Substitutions in a minibinder against a fimbrial protein

The target was a fimbrial protein from Gammaproteobacteria.

Target sequence: MILSCDISYIYENINDRLSINGNDFLSYEKGELANIDPHIILITIKDCSKSHGNVRLKIENTSIDSSTGYLKNTISDDRASSNIAFQLLYNEEERPINLNEKNEFTEELIDGEAEFYFLVNYVKKDNMPPSSGYISSNIHFSIMINDDIVNFNDND

Starting binder sequence: MSKLYAYLDEDELVLKIKMPEGGRIKVTEPLKADGNIQLLIVLFDENDNELGIYNVEYDVDDKEMSMEEITEEEYEEILKQ

Here is the predicted structure of the unmutated complex.
């Protein structure tokens, strides 16, 4: 059987070097998000030849902070902003995601459509003073459509 | 049998795919500091056999997009950049 779908992707680039003014974060404590509009990452599945099922999306990024699940700054030289990272947020409720605890998301395919809505914002990584500099990150993911393994749906 | 076609609809990058049922699409944004969007796309069948590897690039300023099928060696070289 051949599955045909459209996957559309709205991308607000965080993979380009972004400039951080450390003074904007001087009073921030660990876990506080920047007071700016988050970057949007919207992945829409549509026009699938199968009308109903499940879509699983797995975030596969490797530069993840082991204690918080933040996306680490991928800039590693002395121009890097220190003590700032990216917090991935899920849905319009902007729920913080700890990628060490949850990196797989499931949405229903209804009438050949499904949607994954993510936001990304700067976050104070710890209580140490921030530094001015550059920050960058990226998103890796995989999508599996109509993977209905009955044993996985039977959680005890 | 598996095909990928990429196009731009306003500010949306759309990937039209055809693959066996139970297959998987993997999307990787490599680390680049040039301001353009680049996506590496791997299609798999239900048995995890690779069906194709694609490099999709979108120049945000010029609103120009390109897509090409690439080899595993090219894919790994881009990821190491």
């Amino acid at each position: 059987m051949i599955l045909s779908c459209d996957i559309s992707y709205i991308y607000e680039n965080i993979n380009d070097r972004l400039s951080i003014n450390g003074n904007d974060f001087l009073s921030y404590e660990k876990g506080e998000l920047a007071n700016i509009d988050p970057h949007i990452i919207l992945i829409t599945i549509k026009d699938c030849s199968k009308s109903h099922g499940n879509v699983r999306l797995k975030i596969e990024n490797t530069s993840i902070d082991s204690s918080t699940g933040y996306l680490k700054n991928t800039i590693s030289d002395d121009r890097a902003s220190s003590n700032i990272a990216f917090q991935l947020l899920y849905n319009e409720e902007e729920r913080p995601i700890n990628l060490n605890e949850k990196n797989e998301f499931t949405e229903e395919l209804i009438d050949g459509e499904a949607e994954f809505y993510f936001l990304v914002n700067y976050v104070k990584k710890d209580n140490m003073p921030p530094s001015s500099g550059y920050i960058s990150s990226n998103i890796h993911f995989s999508i599996m459509i109509n993977d209905d393994i009955v044993n996985f749906n039977d959680n005890d | 049998m598996s095909k990928l076609y990429a196009y731009l609809d306003e500010d949306e990058l759309v990937l039209k795919i055809k693959m066996p049922e139970g297959g998987r699409i993997k999307v990787t944004e490599p680390l680049k500091a040039d301001g353009n969007i680049q996506l590496l796309i791997v299609l798999f069948d239900e048995n995890d056999n690779e069906l194709g590897i694609y490099n999709v690039e979108y120049d945000v300023d010029d609103k120009e997009m390109s897509m090409e099928e690439i080899t595993e060696e090219e894919y790994e070289e881009i990821l190491k950049q």

All structures and binding outcomes described here were predicted by computation, and none was measured in an assay.

1. Against the target, the leucine 31 to phenylalanine variant was predicted to perform far worse than the starting design, which remained the baseline. Binder Leu31 lay in a loop, grazing target Asn15, Thr74 and Asn138. The variant could not be placed reliably, so a poor fit of the larger ring was only an inference.

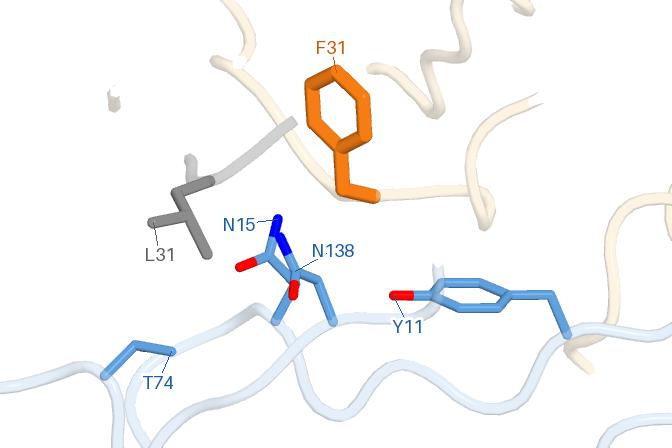
Leucine 31 to phenylalanine, laid onto the earlier pose, with the old side chain gray, the new one orange and target Tyr11, Asn15, Thr74 and Asn138 blue. Each close-up shows one of several predicted models, with close polar atoms joined by dashes; the description keeps to bonds found in a majority of the models.

2. For isoleucine 25 to valine, the model expected binding to fall, and the baseline was kept. Ile25, in the binder's third strand, made a backbone hydrogen bond with target Ile143 and rested against target Ile7 and Ile143. The shorter valine may have covered this hydrophobic patch less well, although its binding geometry was uncertain.

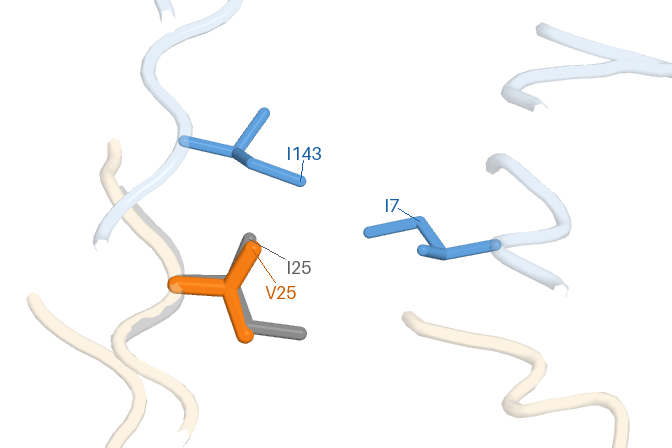
Isoleucine 25 to valine, with target Ile7 and Ile143.

3. Predicted binding after leucine 15 to glycine was far weaker, and leucine was retained. Leu15 joined the binder's second strand to target Ile7 through backbone hydrogen bonding. No dependable complex emerged for the variant, but removing the side chain and freeing the backbone plausibly destabilized this pairing.

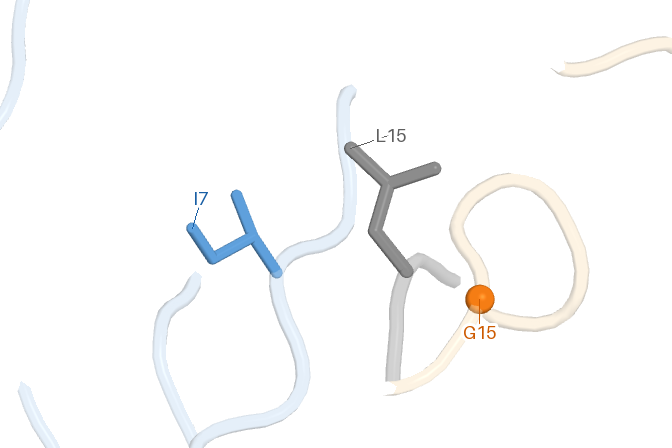
Leucine 15 to glycine, with target Ile7.

4. The computed outcome of lysine 16 to asparagine with isoleucine 17 to leucine was essentially no change, and neither was adopted. In the binder's second strand, position 16 exchanged a salt bridge with target Asp6 for a hydrogen bond. Position 17 kept its backbone bond to target Cys5 while its packing moved from Cys5 to Ile7. Similar chemistry apparently sufficed.

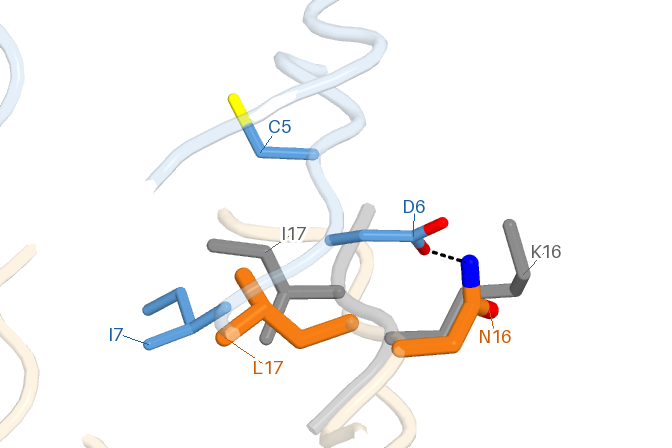
Lysine 16 to asparagine and isoleucine 17 to leucine, with target Cys5, Asp6 and Ile7.

5. Valine 27 to alanine with proline 30 to phenylalanine was predicted to make the binder engage the target far better, giving a new baseline. In the third strand, Ala27 preserved the backbone bond to target Phe141 but lost valine's packing there. In the following loop, Phe30 lay against target Asn138, whereas the proline backbone had bonded to target Asn15. The binder also shifted, bringing its Leu15 against target Tyr9 and its Leu31 against target Val120. This step alone could not apportion the credit.

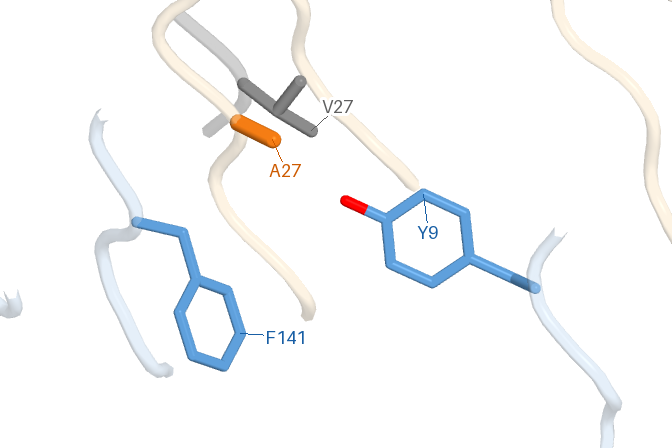
Valine 27 to alanine, with target Tyr9 and Phe141.

6. The model estimated that lysine 32 to tyrosine did not appreciably change binding, so the baseline stood. Both side chains in this binder loop only brushed target Ser136, with tyrosine also skimming target Arg17. The position seemed too peripheral for charge or aromaticity to matter.

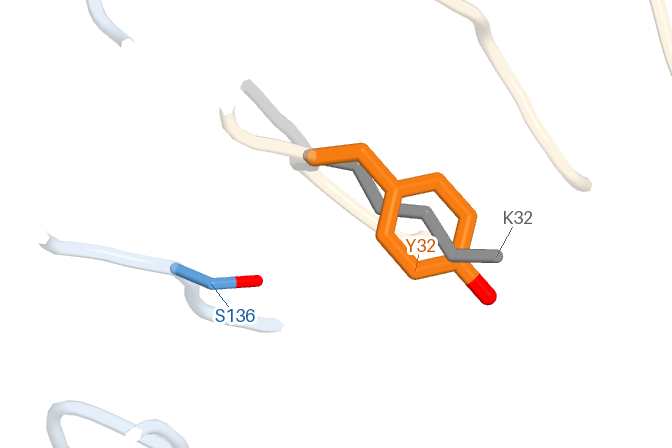
Lysine 32 to tyrosine, with target Ser136.

7. The isoleucine 37 to tryptophan variant was predicted to perform on par with the baseline and was set aside. In the binder's fourth strand, Ile37 had leaned on target Tyr11, whereas tryptophan met target Tyr9 and Ile14. One hydrophobic arrangement appeared to replace another of similar value.

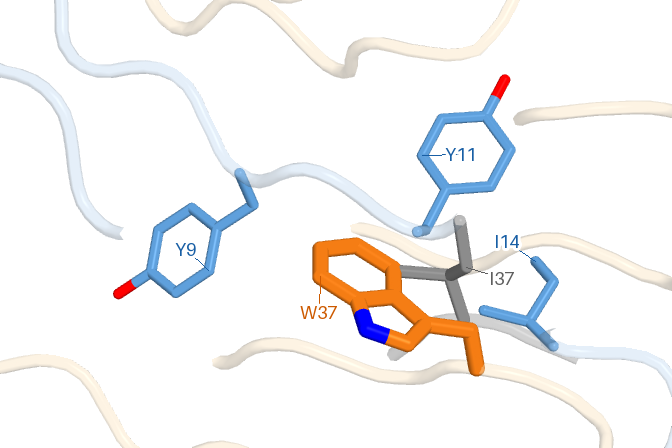
Isoleucine 37 to tryptophan, with target Tyr9, Tyr11 and Ile14.

8. For glutamine 81 to serine, the model expected binding to hold, and the baseline was unchanged. The binder's C-terminal glutamine had only a glancing contact with target Thr74, and serine had no persistent contact, suggesting that there had been little to lose.

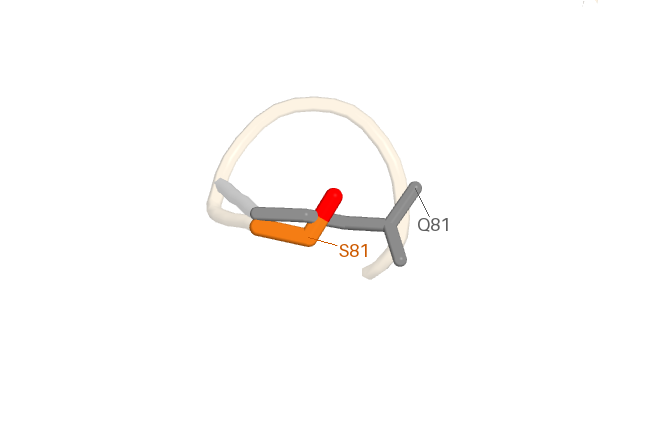
Glutamine 81 to serine, with no target residue near enough to draw.

9. Modelled binding after glycine 35 to isoleucine was about the same, and glycine stayed. This binder loop position went from no stable contact to the fringes of target Ile14 and Asn15, probably burying too little of the added hydrophobic surface to help.

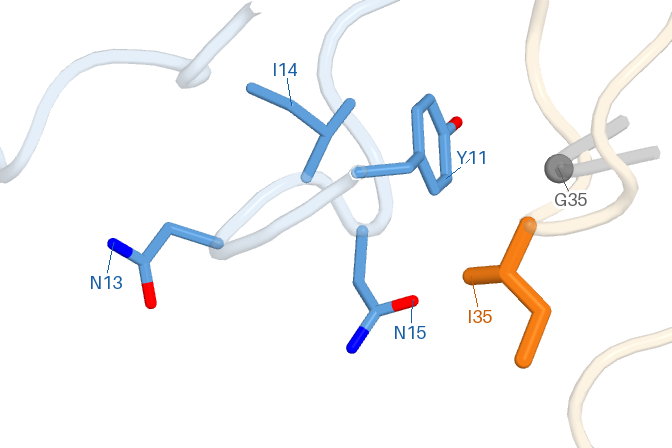
Glycine 35 to isoleucine, with target Tyr11, Asn13, Ile14 and Asn15.

10. The predicted outcome of phenylalanine 30 to asparagine was a loss of engagement, so phenylalanine was kept. Binder Asn30 still lay against target Asn138 and even added a hydrogen bond to it. A broad aromatic face may have suited this loop better than a small amide, whose hydrogen bonds compete with those to water.

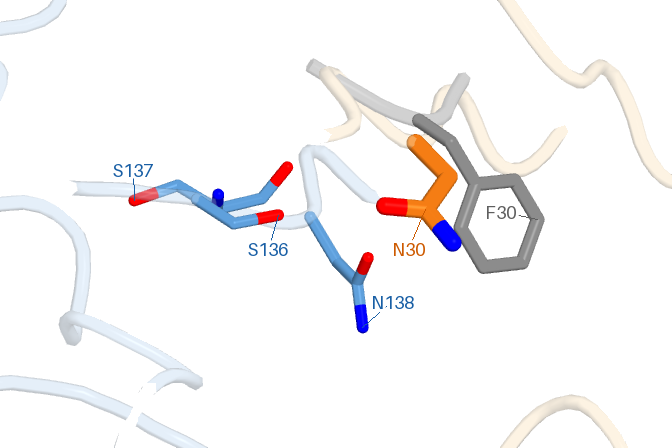
Phenylalanine 30 to asparagine, with target Ser136, Ser137 and Asn138.

11. Alanine 27 to valine made the design bind better in the model, and this reversion became the baseline. Binder Val27 maintained the backbone bond to target Phe141 and added packing against target Tyr9, plausibly helped by valine's preference for strands. Binder Asp11 also gained backbone bonds to target Asn13 and Ile14. Since the design now differed from the start only by Phe30, the gain in step 5 could be assigned to that substitution.

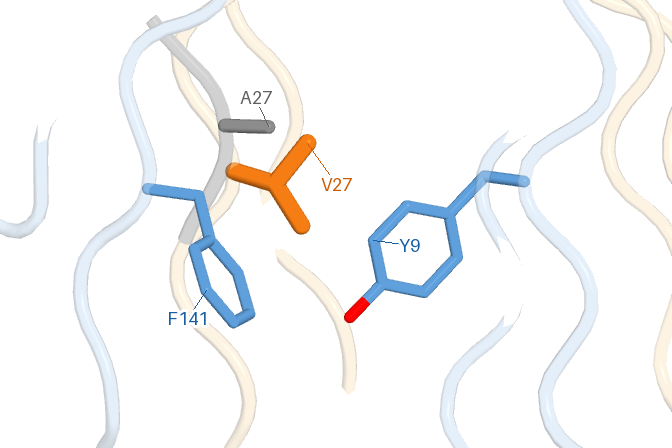
Alanine 27 to valine, with target Tyr9 and Phe141.

12. The model estimated that lysine 63 to isoleucine left binding much as it was, and the substitution was dropped. This position in the binder's sixth strand lost a faint contact with target Asn15. As the binder repositioned, its Asp11 lost the backbone bonds just gained, while its Glu12 formed a hydrogen bond with target Ser8 and a salt bridge with target Lys46. These changes may have cancelled.

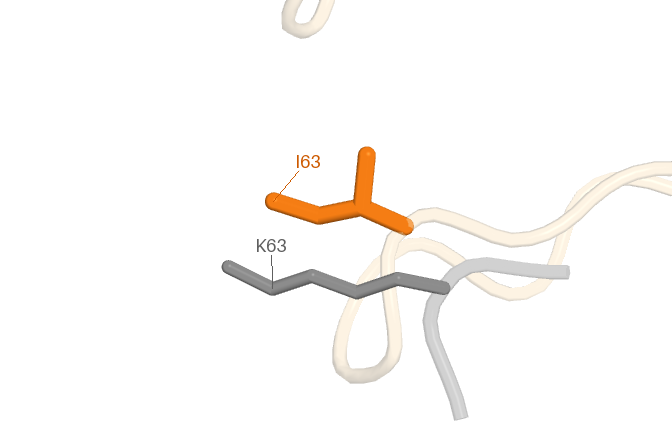
Lysine 63 to isoleucine, with the old binder laid onto the new pose and no target residue near enough to draw.

13. Against the target, the leucine 13 to glycine variant was computed to match the baseline, which was retained. In the second strand, Gly13 lost leucine's packing against target Ile14 but kept the backbone bond to target Tyr11 and added one to target Glu12. Unlike position 15, this position seemed able to pair without a side chain.

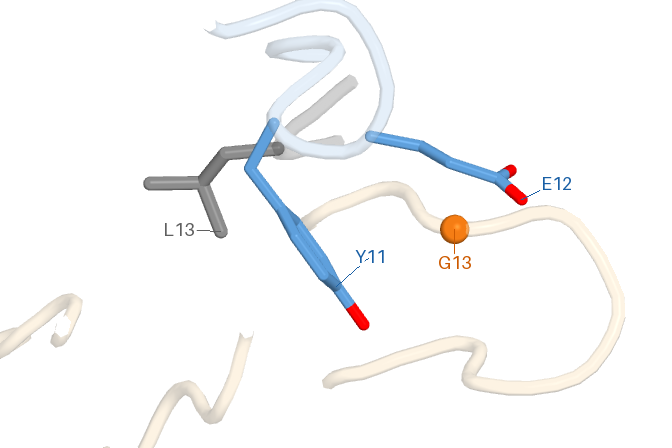
Leucine 13 to glycine, with target Tyr11 and Glu12 and the old binder laid onto the new pose.

14. For leucine 13 to methionine with valine 14 to tryptophan, the model expected binding to fall steeply, and neither was carried forward. Binder position 13 traded its contacts with target Tyr11 and Ile14 for a backbone bond to Ser8. Binder Val14 had rested on target Ile10, whereas tryptophan spread across target Asp6, Ile7, Ser8, Thr44 and Lys46 in a shifted complex. The bulky ring may have disturbed the second strand's pairing, but neither substitution was tested alone.

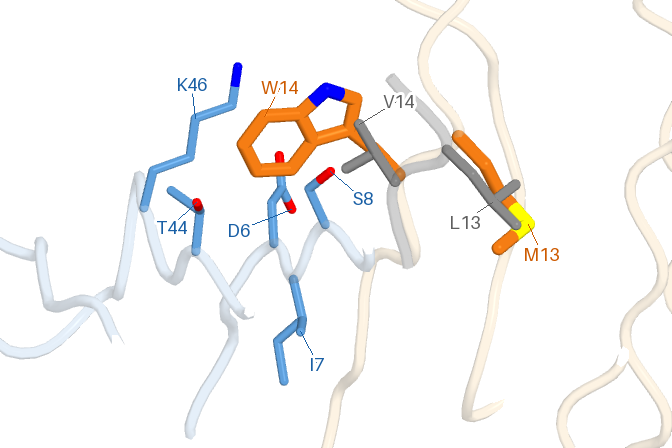
Leucine 13 to methionine and valine 14 to tryptophan, with target Asp6, Ile7, Ser8, Thr44 and Lys46 and the old binder laid onto the new pose.

15. Predicted binding after glutamate 29 to aspartate was stronger, and the variant became the baseline. At the end of the binder's third strand, both acids hydrogen-bonded to target Tyr9 and Tyr11 and paired with the backbone of target Ile139. Aspartate packed against both tyrosines, whereas glutamate had met target Tyr11 and Ile41. The binder resettled, losing its Asp11 backbone bonds while its Leu13 and Leu15 paired with target Tyr9 and Ile7, respectively. The shorter acid may have satisfied the tyrosines while allowing better strand alignment.

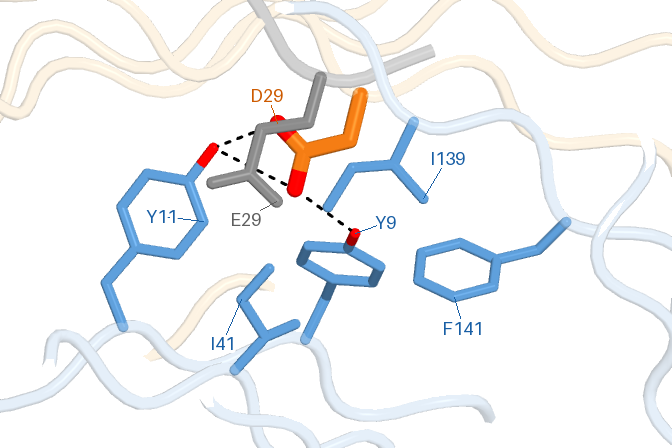
Glutamate 29 to aspartate, with target Tyr9, Tyr11, Ile41, Ile139 and Phe141.

16. Methionine 1 to tyrosine was predicted to make the design bind no differently and was not adopted. Either residue at the binder's N-terminus only skirted target Ile2, so the ring presumably found little surface to cover.

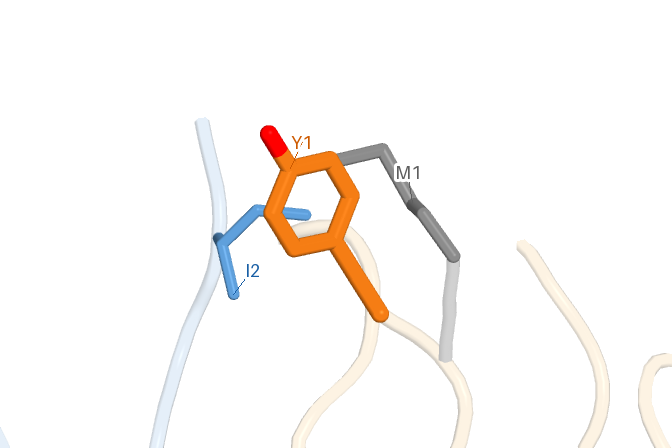
Methionine 1 to tyrosine, with target Ile2.

The best design overall came from step 15. It carried proline 30 to phenylalanine and glutamate 29 to aspartate, had a confidently modelled interface, and was predicted to bind far better than the start.

Final binder sequence: MSKLYAYLDEDELVLKIKMPEGGRIKVTDFLKADGNIQLLIVLFDENDNELGIYNVEYDVDDKEMSMEEITEEEYEEILKQ

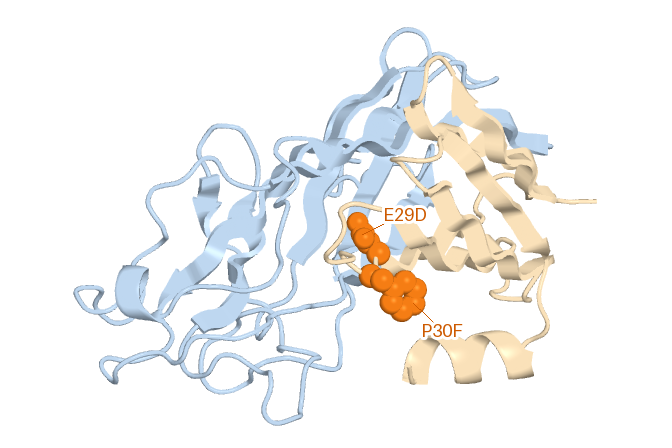
The final complex, with the target pale blue, the binder pale orange and the side chains that differ from the start as orange spheres.

The predictions favored a binder that paired backbones with the target along two strands: binder residues 13 to 21 beside target Tyr9 to Met1, and binder residues 25 to 29 beside target Ile143 to Ile139. On the binder, they favored branched hydrophobic side chains at Leu15, Ile25 and Val27, a short acid at position 29 facing target Tyr9 and Tyr11, and an aromatic ring at position 30 against target Asn138.

They disfavored trimming binder positions 15, 25 or 27, placing asparagine at 30 or phenylalanine at 31, and combining Met13 with Trp14. Substitutions at the peripheral positions 1, 32, 35, 63 and 81 made little predicted difference, and an extra hydrogen bond or a wider contact surface did not by itself ensure stronger predicted binding.